# Reading a minibinder interface, side chain by side chain

The starting design is a helical minibinder of 70 residues, and modelling cannot say with confidence how it sits on its target, a TfoX N-terminal domain-containing protein from unclassified Candidatus Gracilibacteria. Every structure and binding effect here is computed, with nothing measured in a lab.

Target sequence: MKKELPGFLEYFYEDILGGNTNYSIRKMFNGYGIFKNKKMFAYYKDDGLYFRTNPFNKDDDKENQMQYTRNGKTVFLPYFKVDESILEDNEELEKWIKSSLDY

Starting binder sequence: NKFKEKLAKVIKYIEENYGTDIAQFASTQVTALLKEGIEDKEEIADDLAEVVEEDPEEVKKKTLEILSSQ

The predicted pose of the binder on its target:
């Protein structure tokens, strides 16, 4: 049986990340963790791509921060939705990936 | 604190049985739950079972056993 990923993640890995085997994607929770060399830098959920907190997004609005409800309480995770403009600029994207890994 | 020590054991269990990458995410999840004051063993176990799709019933069972230990 073939492993199935959302179409965006197949495009992201193959075209945007160039199929580089240092990256991997793993189904985790109700979404997908995205890793470089076994260190998670992003998470994909509900058709949104979120980057782990970094110097570029650390002060972003809470509405862009990944969150879910558990037992009536809102739980915030250290991941922020990335702007599509970053995904369209490979050089900037690489800066964001490195920053999320290093921060 | 004894509860945080038990949570560390749960994360260690996940790392040993399912991999460091899954354990890293599970630790992040537990930390976020604790920050919001969520310390219910059943809720934590349910969350962690969802993180490890390979074996959700076993993960829930082991998490509850570890968190309920003396």
């Amino acid at each position: 049986m073939k492993k199935e990923l959302p179409g965006f993640l197949e495009y992201f890995y193959e075209d945007i990340l160039g199929g580089n085997t240092n990256y991997s994607i793993r189904k985790m929770f109700n979404g997908y963790g995205i890793f470089k060399n076994k260190k998670m830098f992003a998470y994909y959920k509900d058709d949104g791509l979120y980057f782990r907190t970094n110097p570029f997004n650390k002060d972003d609005d809470k509405e862009n921060q990944m969150q879910y409800t558990r037992n009536g309480k809102t739980v915030f995770l250290p991941y922020f939705k990335v702007d599509e403009s970053i995904l369209e600029d490979n050089e900037e994207l690489e800066k964001w990936i490195k920053s999320s890994l290093d921060y | 604190n004894k509860f945080k020590e038990k949570l560390a054991k749960v994360i260690k269990y996940i790392e040993e049985n399912y991999g460091t990458d899954i354990a890293q995410f599970a630790s992040t999840q537990v930390t976020a739950l604790l920050k919001e004051g969520i310390e219910d063993k059943e809720e934590i176990a349910d969350d962690l079972a969802e993180v490890v799709e390979e074996d959700p019933e076993e993960v829930k069972k082991k998490t509850l056993e570890i968190l309920s230990s003396q």

Each mutant is built on the best design so far, called the working design, and compared with it. Substitutions are always in the binder.

## 1. D21E + E43D

D21E + E43D gives a better predicted binder and becomes the working design. A pose now emerges: E21, on helix 2, forms salt bridges with target R26 and K38 and rests on target F35. On helix 3, D43 lies against target R70 and hydrogen-bonds to target N71. Both substitutions keep their charge, so side-chain reach probably matters, though either could be responsible.

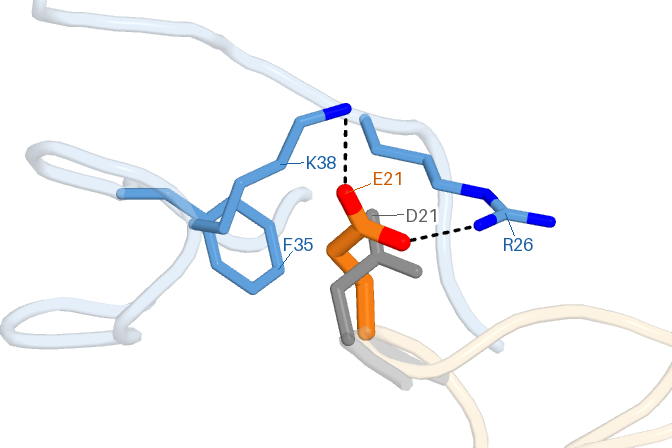
D21E beside target R26, F35 and K38, with the old side chain in gray, the new one in orange and target residues in blue. Only one of the repeated predictions is pictured each time, with dashes for its possible hydrogen bonds; only those that persist from model to model count as bonds in the text.

## 2. A32F + D43H

A32F + D43H is predicted to be very harmful. The binder can no longer be placed reliably. A32, on helix 2, only grazes target V75, F76 and L77, but the gap may be too small for a phenyl ring. Histidine also removes the negative charge beside target R70.

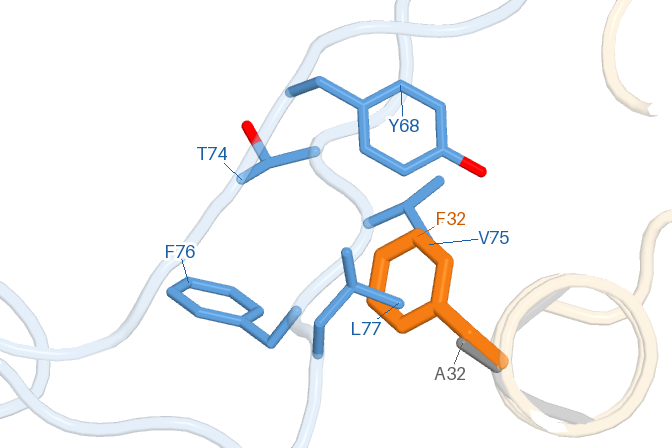
A32F laid onto the working design's pose, near target V75, F76 and L77.

## 3. A32I + I38E

A32I + I38E makes a much poorer predicted binder, again without a dependable pose. In the working design, loop residue I38 leans on target R70 and K73. Glutamate might seem a natural partner for them, but their long hydrocarbon stems may prefer a nonpolar neighbor. Crowding at binder position 32 is another possible cause.

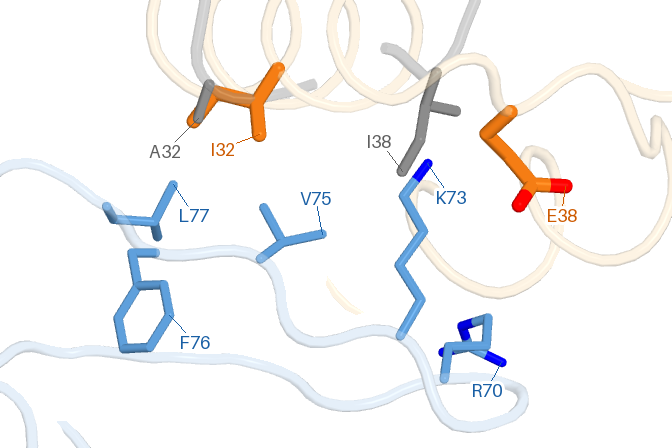
I38E and A32I with target R70, K73, V75, F76 and L77.

## 4. L33T + D43L

L33T + D43L is predicted to be harmful. On helix 2, L33 covers target R70 and V75, whereas threonine hydrogen-bonds to target Y68, and binder Q29 and D47 lose their own bonds to that tyrosine. L43 stays against target R70, adding a backbone hydrogen bond, but drops the bond to target N71. The new bonds apparently fail to repay the losses.

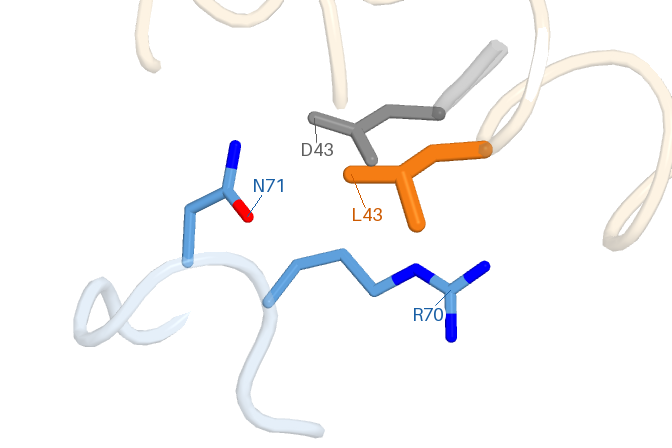
D43L next to target R70 and N71.

## 5. I38D + D43S

With I38D + D43S, the design is a far poorer predicted binder, and its placement becomes uncertain. Both original residues touch target R70, so the pair may undermine one patch, removing nonpolar bulk from the loop and an acid from helix 3.

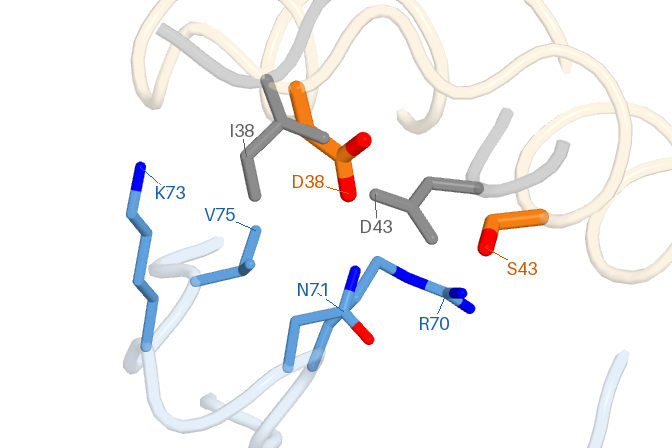
D43S and I38D around target R70, N71, K73 and V75.

## 6. E53V

E53V is predicted to be very helpful and joins the working design. This loop position trades a salt bridge with target K27 for packing against target K27, M28 and F29. Elsewhere, binder I22, Q29 and D43 gain packing on target M28, L77 and N71, respectively. Exposed salt bridges often contribute little because water competes for the charges, so covering the nonpolar methionine and phenylalanine is plausibly worth more.

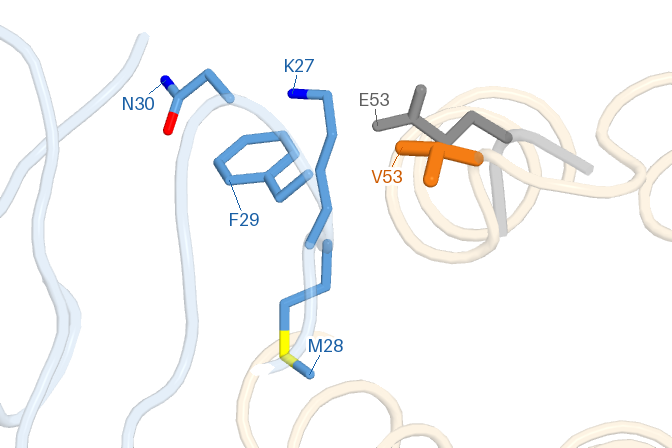
E53V alongside target K27, M28, F29 and N30.

## 7. D47W

D47W yields a much poorer predicted binder. From helix 3, D47 hydrogen-bonds to target Y68 and pairs with the charge of target R70. Tryptophan touches both and reaches target V75, but makes neither polar interaction. Binder Q29 also loses its hold on target Y68, and binder Q24 its bond to the target M40 backbone, suggesting that the large ring disturbs helix 2 as well.

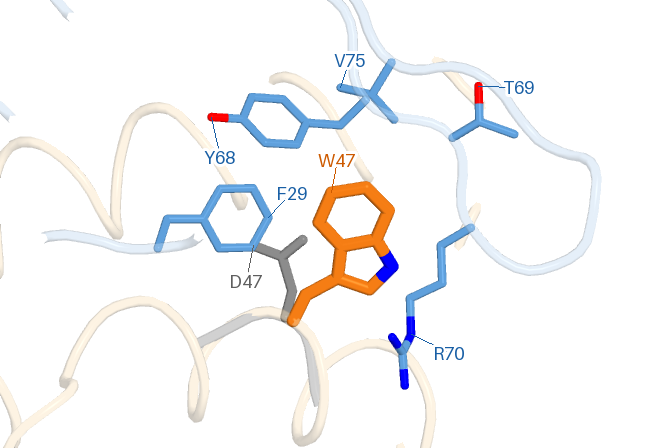
D47W among target F29, Y68, R70 and V75.

## 8. Q29V + D47A

Q29V + D47A is predicted to be harmless but no real help, so the working design stands. Both positions give up hydrogen bonds to target Y68, and the salt bridge from D47 to target R70 disappears. Neighbors may compensate: binder E50 now bonds to target Y68, and binder V51 settles against target F29. D47 thus looks replaceable here, hinting that bulk is much of tryptophan's problem.

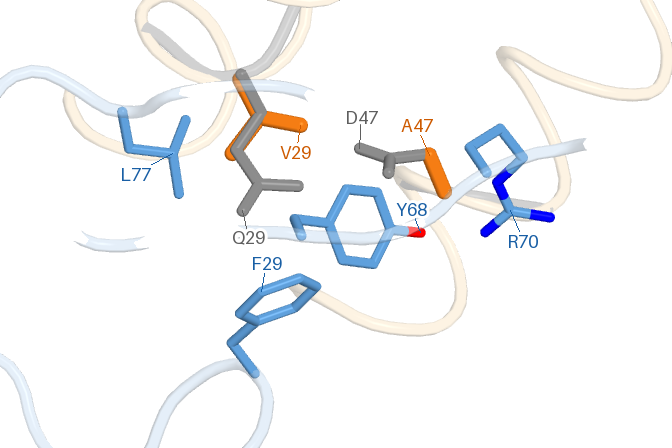
D47A and Q29V with target F29, Y68, R70 and L77.

## 9. E21R + F25W

The prediction for E21R + F25W is severe harm. Arginine replaces the salt bridge to target R26 with two positive charges close together. F25, on helix 2, nestles among target M28, F29, M40, Y43, M66 and Y79; tryptophan reaches target L77 but leaves M28 and F29. Charge repulsion and a poorer fit could both contribute.

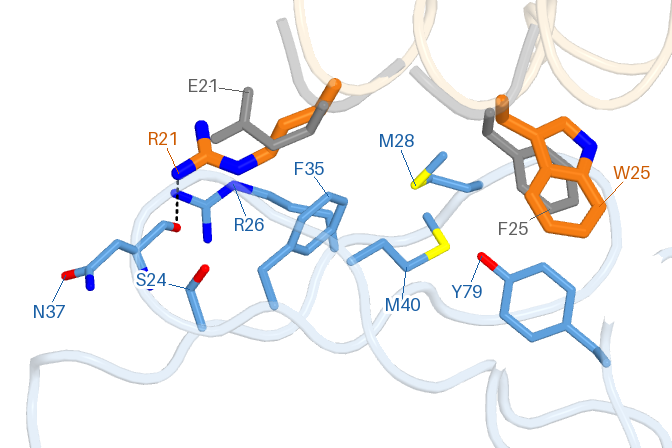
F25W and E21R near target R26, M28, F35, M40 and Y79.

## 10. Q29V + E36A

Q29V + E36A produces a better predicted binder, and both helix 2 substitutions are carried forward. V29 only brushes target Y68 and L77, losing glutamine's hydrogen bond, while binder V51 gains packing on target F29. A36 still touches target V75, and the backbone hydrogen bond to target K73 passes from binder position 36 to G37. Smaller side chains may let neighbors seat better, although neither substitution is tested alone.

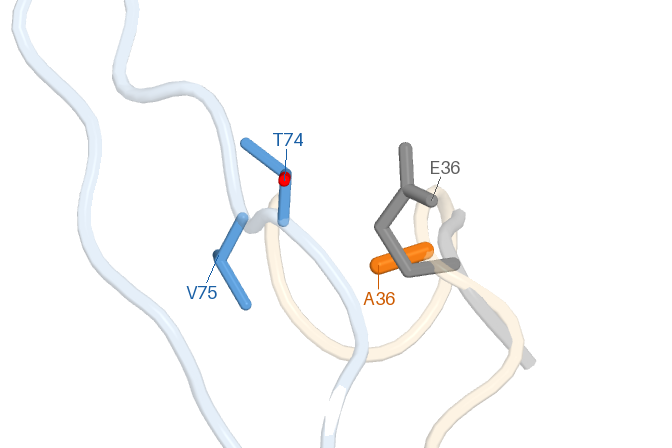
E36A beside target T74 and V75.

## 11. D46N + E50Y

D46N + E50Y, both on helix 3, is predicted to be harmful. Position 46 hardly reaches target R70 with either side chain. Y50 keeps the backbone hydrogen bond and packing with target F29 and adds contact with target N30, but it cannot form E50's salt bridge to target R70. Losing negative charge near that arginine is a likely cost.

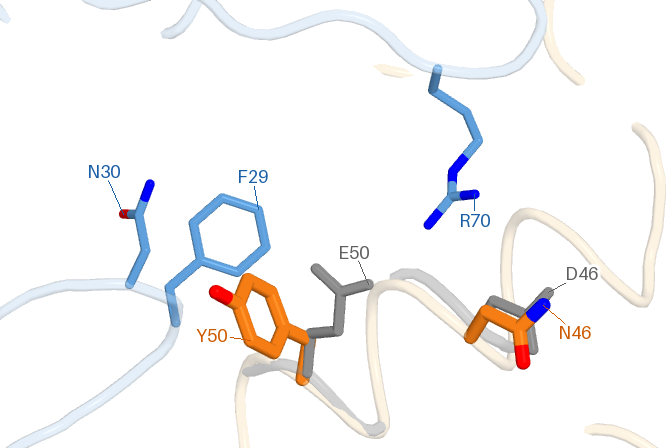
E50Y and D46N with target F29, N30 and R70.

## 12. A36W + E50I

A36W + E50I leaves a far poorer predicted binder. W36 exchanges contact with target V75 for packing and a hydrogen bond at target F76. I50 still touches target F29 but loses both the backbone bond to it and the salt bridge to target R70. Those losses, the extra bulk at position 36, or both may be responsible.

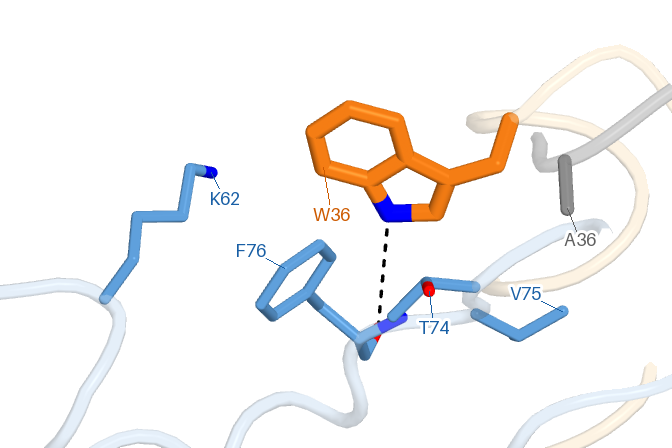
A36W near target K62, T74, V75 and F76.

## 13. E21I + F25R

E21I + F25R is predicted to do substantial harm. Isoleucine stays on target F35 but cannot pair with target R26. Of phenylalanine's partners, arginine retains only target M28 and Y43. The pair probably fails by removing a useful charge and putting another in largely nonpolar surroundings.

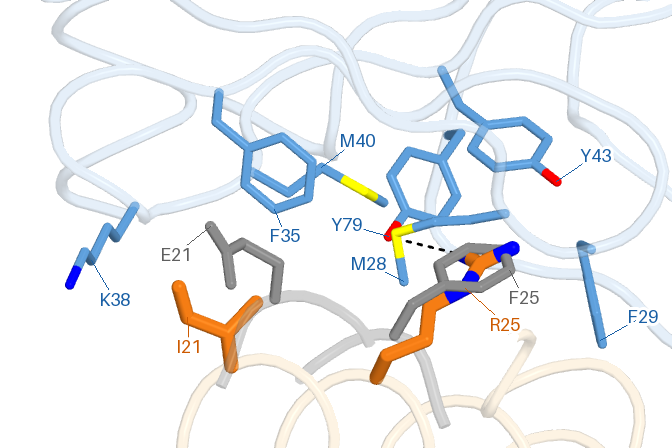
F25R and E21I with target M28, F29, F35, M40, Y43 and Y79.

## 14. V51A

V51A alone makes a poorer predicted binder. On helix 3, V51 both touches target F29 and shares a backbone hydrogen bond with it. Alanine keeps only the packing. Binder V53 also slips off target F29, and binder E50 and E54 lose salt bridges to target R70 and R26, respectively. Valine's bulk seems to position this whole stretch.

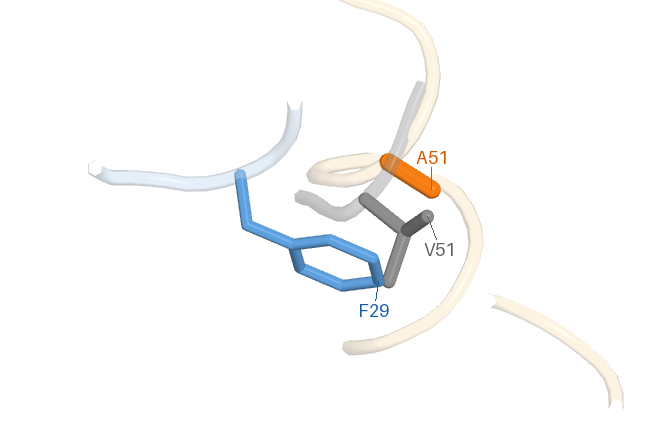
V51A against target F29.

## 15. I22V + V51A

I22V + V51A is also predicted to be harmful. On helix 2, V22 preserves isoleucine's contacts with target R26 and M28. A51 merely skims target M28 and F29, without the backbone bond, and binder F25 loses touch with target M66. Given its effect alone, V51A could account for the decline.

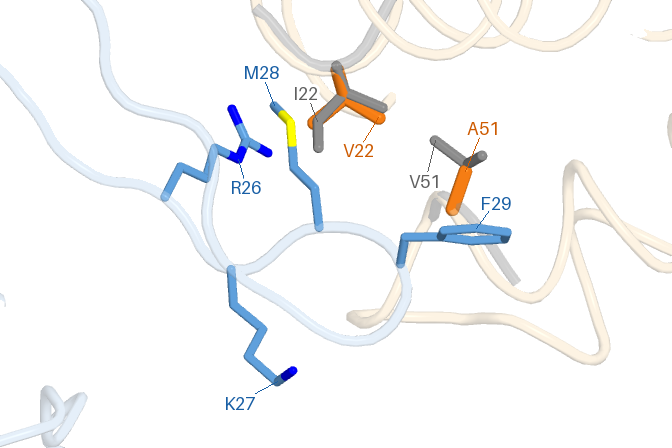
I22V and V51A along target R26, K27, M28 and F29.

## 16. Q24D + V51A

Combining Q24D + V51A gives a much poorer predicted binder. Q24, on helix 2, hydrogen-bonds to the backbone of target K38 and M40, while aspartate makes no lasting contact. A51 again lacks its bond to target F29. The drop exceeds that of V51A alone, implicating Q24D, probably because aspartate is shorter and lacks glutamine's hydrogen-bond donor.

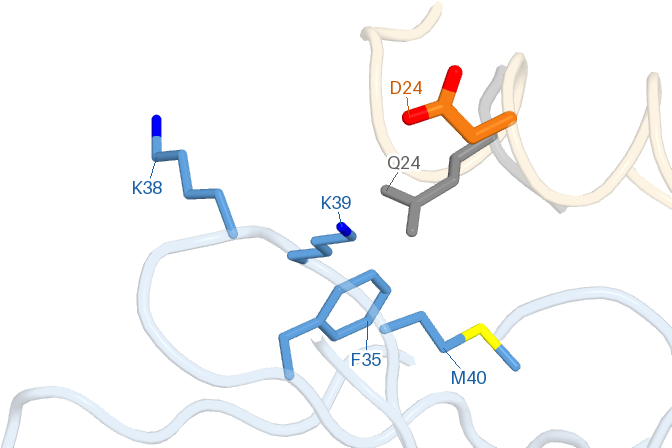
Q24D facing target F35, K38, K39 and M40.

## 17. F25E

F25E is predicted to be highly harmful by itself. Glutamate touches target M28 and M40 and hydrogen-bonds to target Y79, but abandons target F29, Y43 and M66. Binder Y18 and Q24 lose hydrogen bonds too. A new polar bond seems poor compensation for replacing an aromatic ring with a charge in this hydrophobic pocket.

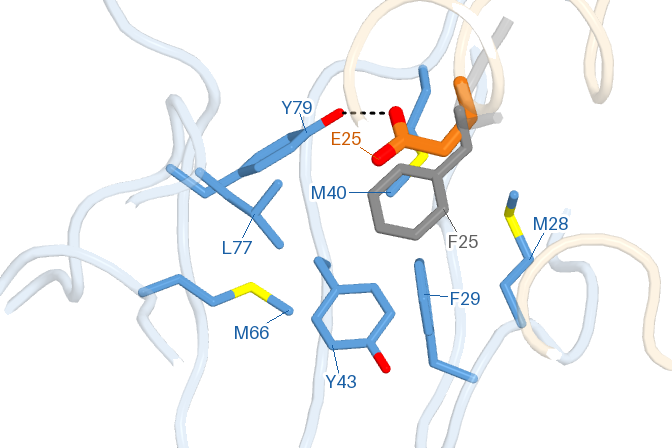
F25E among target M28, F29, M40, Y43, M66 and Y79.

## 18. F25R + D46P

F25R + D46P results in a far poorer predicted binder, with no reliable pose to inspect. Arginine presumably suits the pocket around position 25 badly. D46 has little contact to lose, but proline lacks a backbone NH and may distort helix 3.

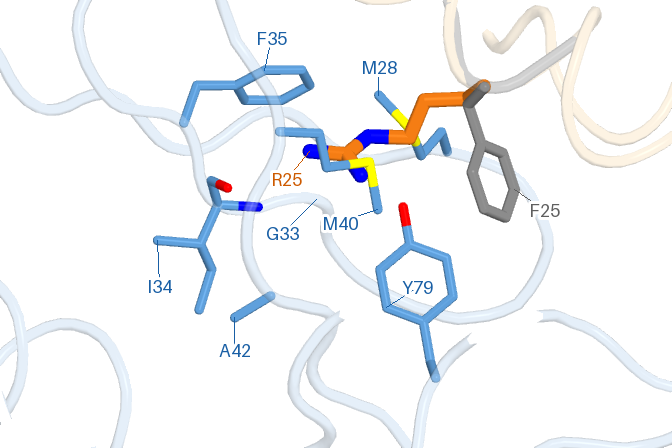
F25R laid onto the working design's pose, near target M28, F35, M40 and Y79.

## The final design

The best design overall is mutant 10, which carries D21E + Q29V + E36A + E43D + E53V relative to the start. It is a far better predicted binder than the starting design, with a confidently modelled interface.

Final binder sequence: NKFKEKLAKVIKYIEENYGTEIAQFASTVVTALLKAGIEDKEDIADDLAEVVVEDPEEVKKKTLEILSSQ

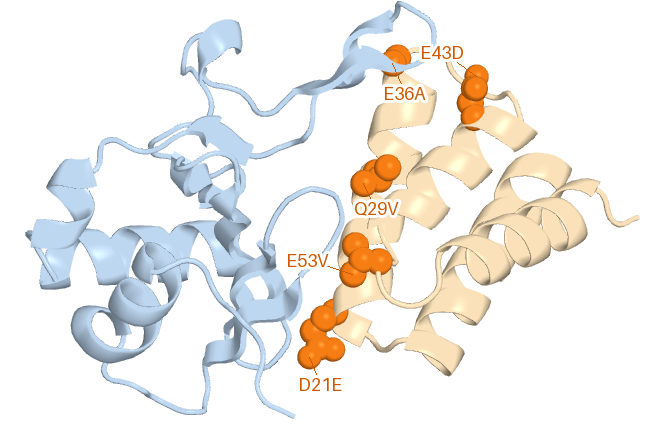
The final complex, with the target in pale blue, the binder in pale orange and side chains that differ from the start as orange spheres.

## What this target wants

On binder helix 2, the predictions favor phenylalanine at 25 to fill the target's methionine and aromatic pocket. Beside it, they favor glutamate at 21 to pair with target R26, and glutamine at 24 to reach the backbone of target K38 and M40.

Around target M28 and F29, they favor compact hydrophobic side chains: valine beats alanine at binder position 51 and greatly outperforms glutamate at 53. Around target R70, the preferred arrangement mixes nonpolar packing from binder L33 and I38 with the acids D43 and E50, though that evidence comes from paired substitutions. Binder D47 also engages this arginine, but can give way to alanine alongside Q29V.

The predictions argue against a charge at binder position 25, aspartate at 24 and tryptophan at 47. Paired substitutions also cast suspicion on a positive charge at 21, bulky residues at 32 and 36, acids at 38 and proline within helix 3.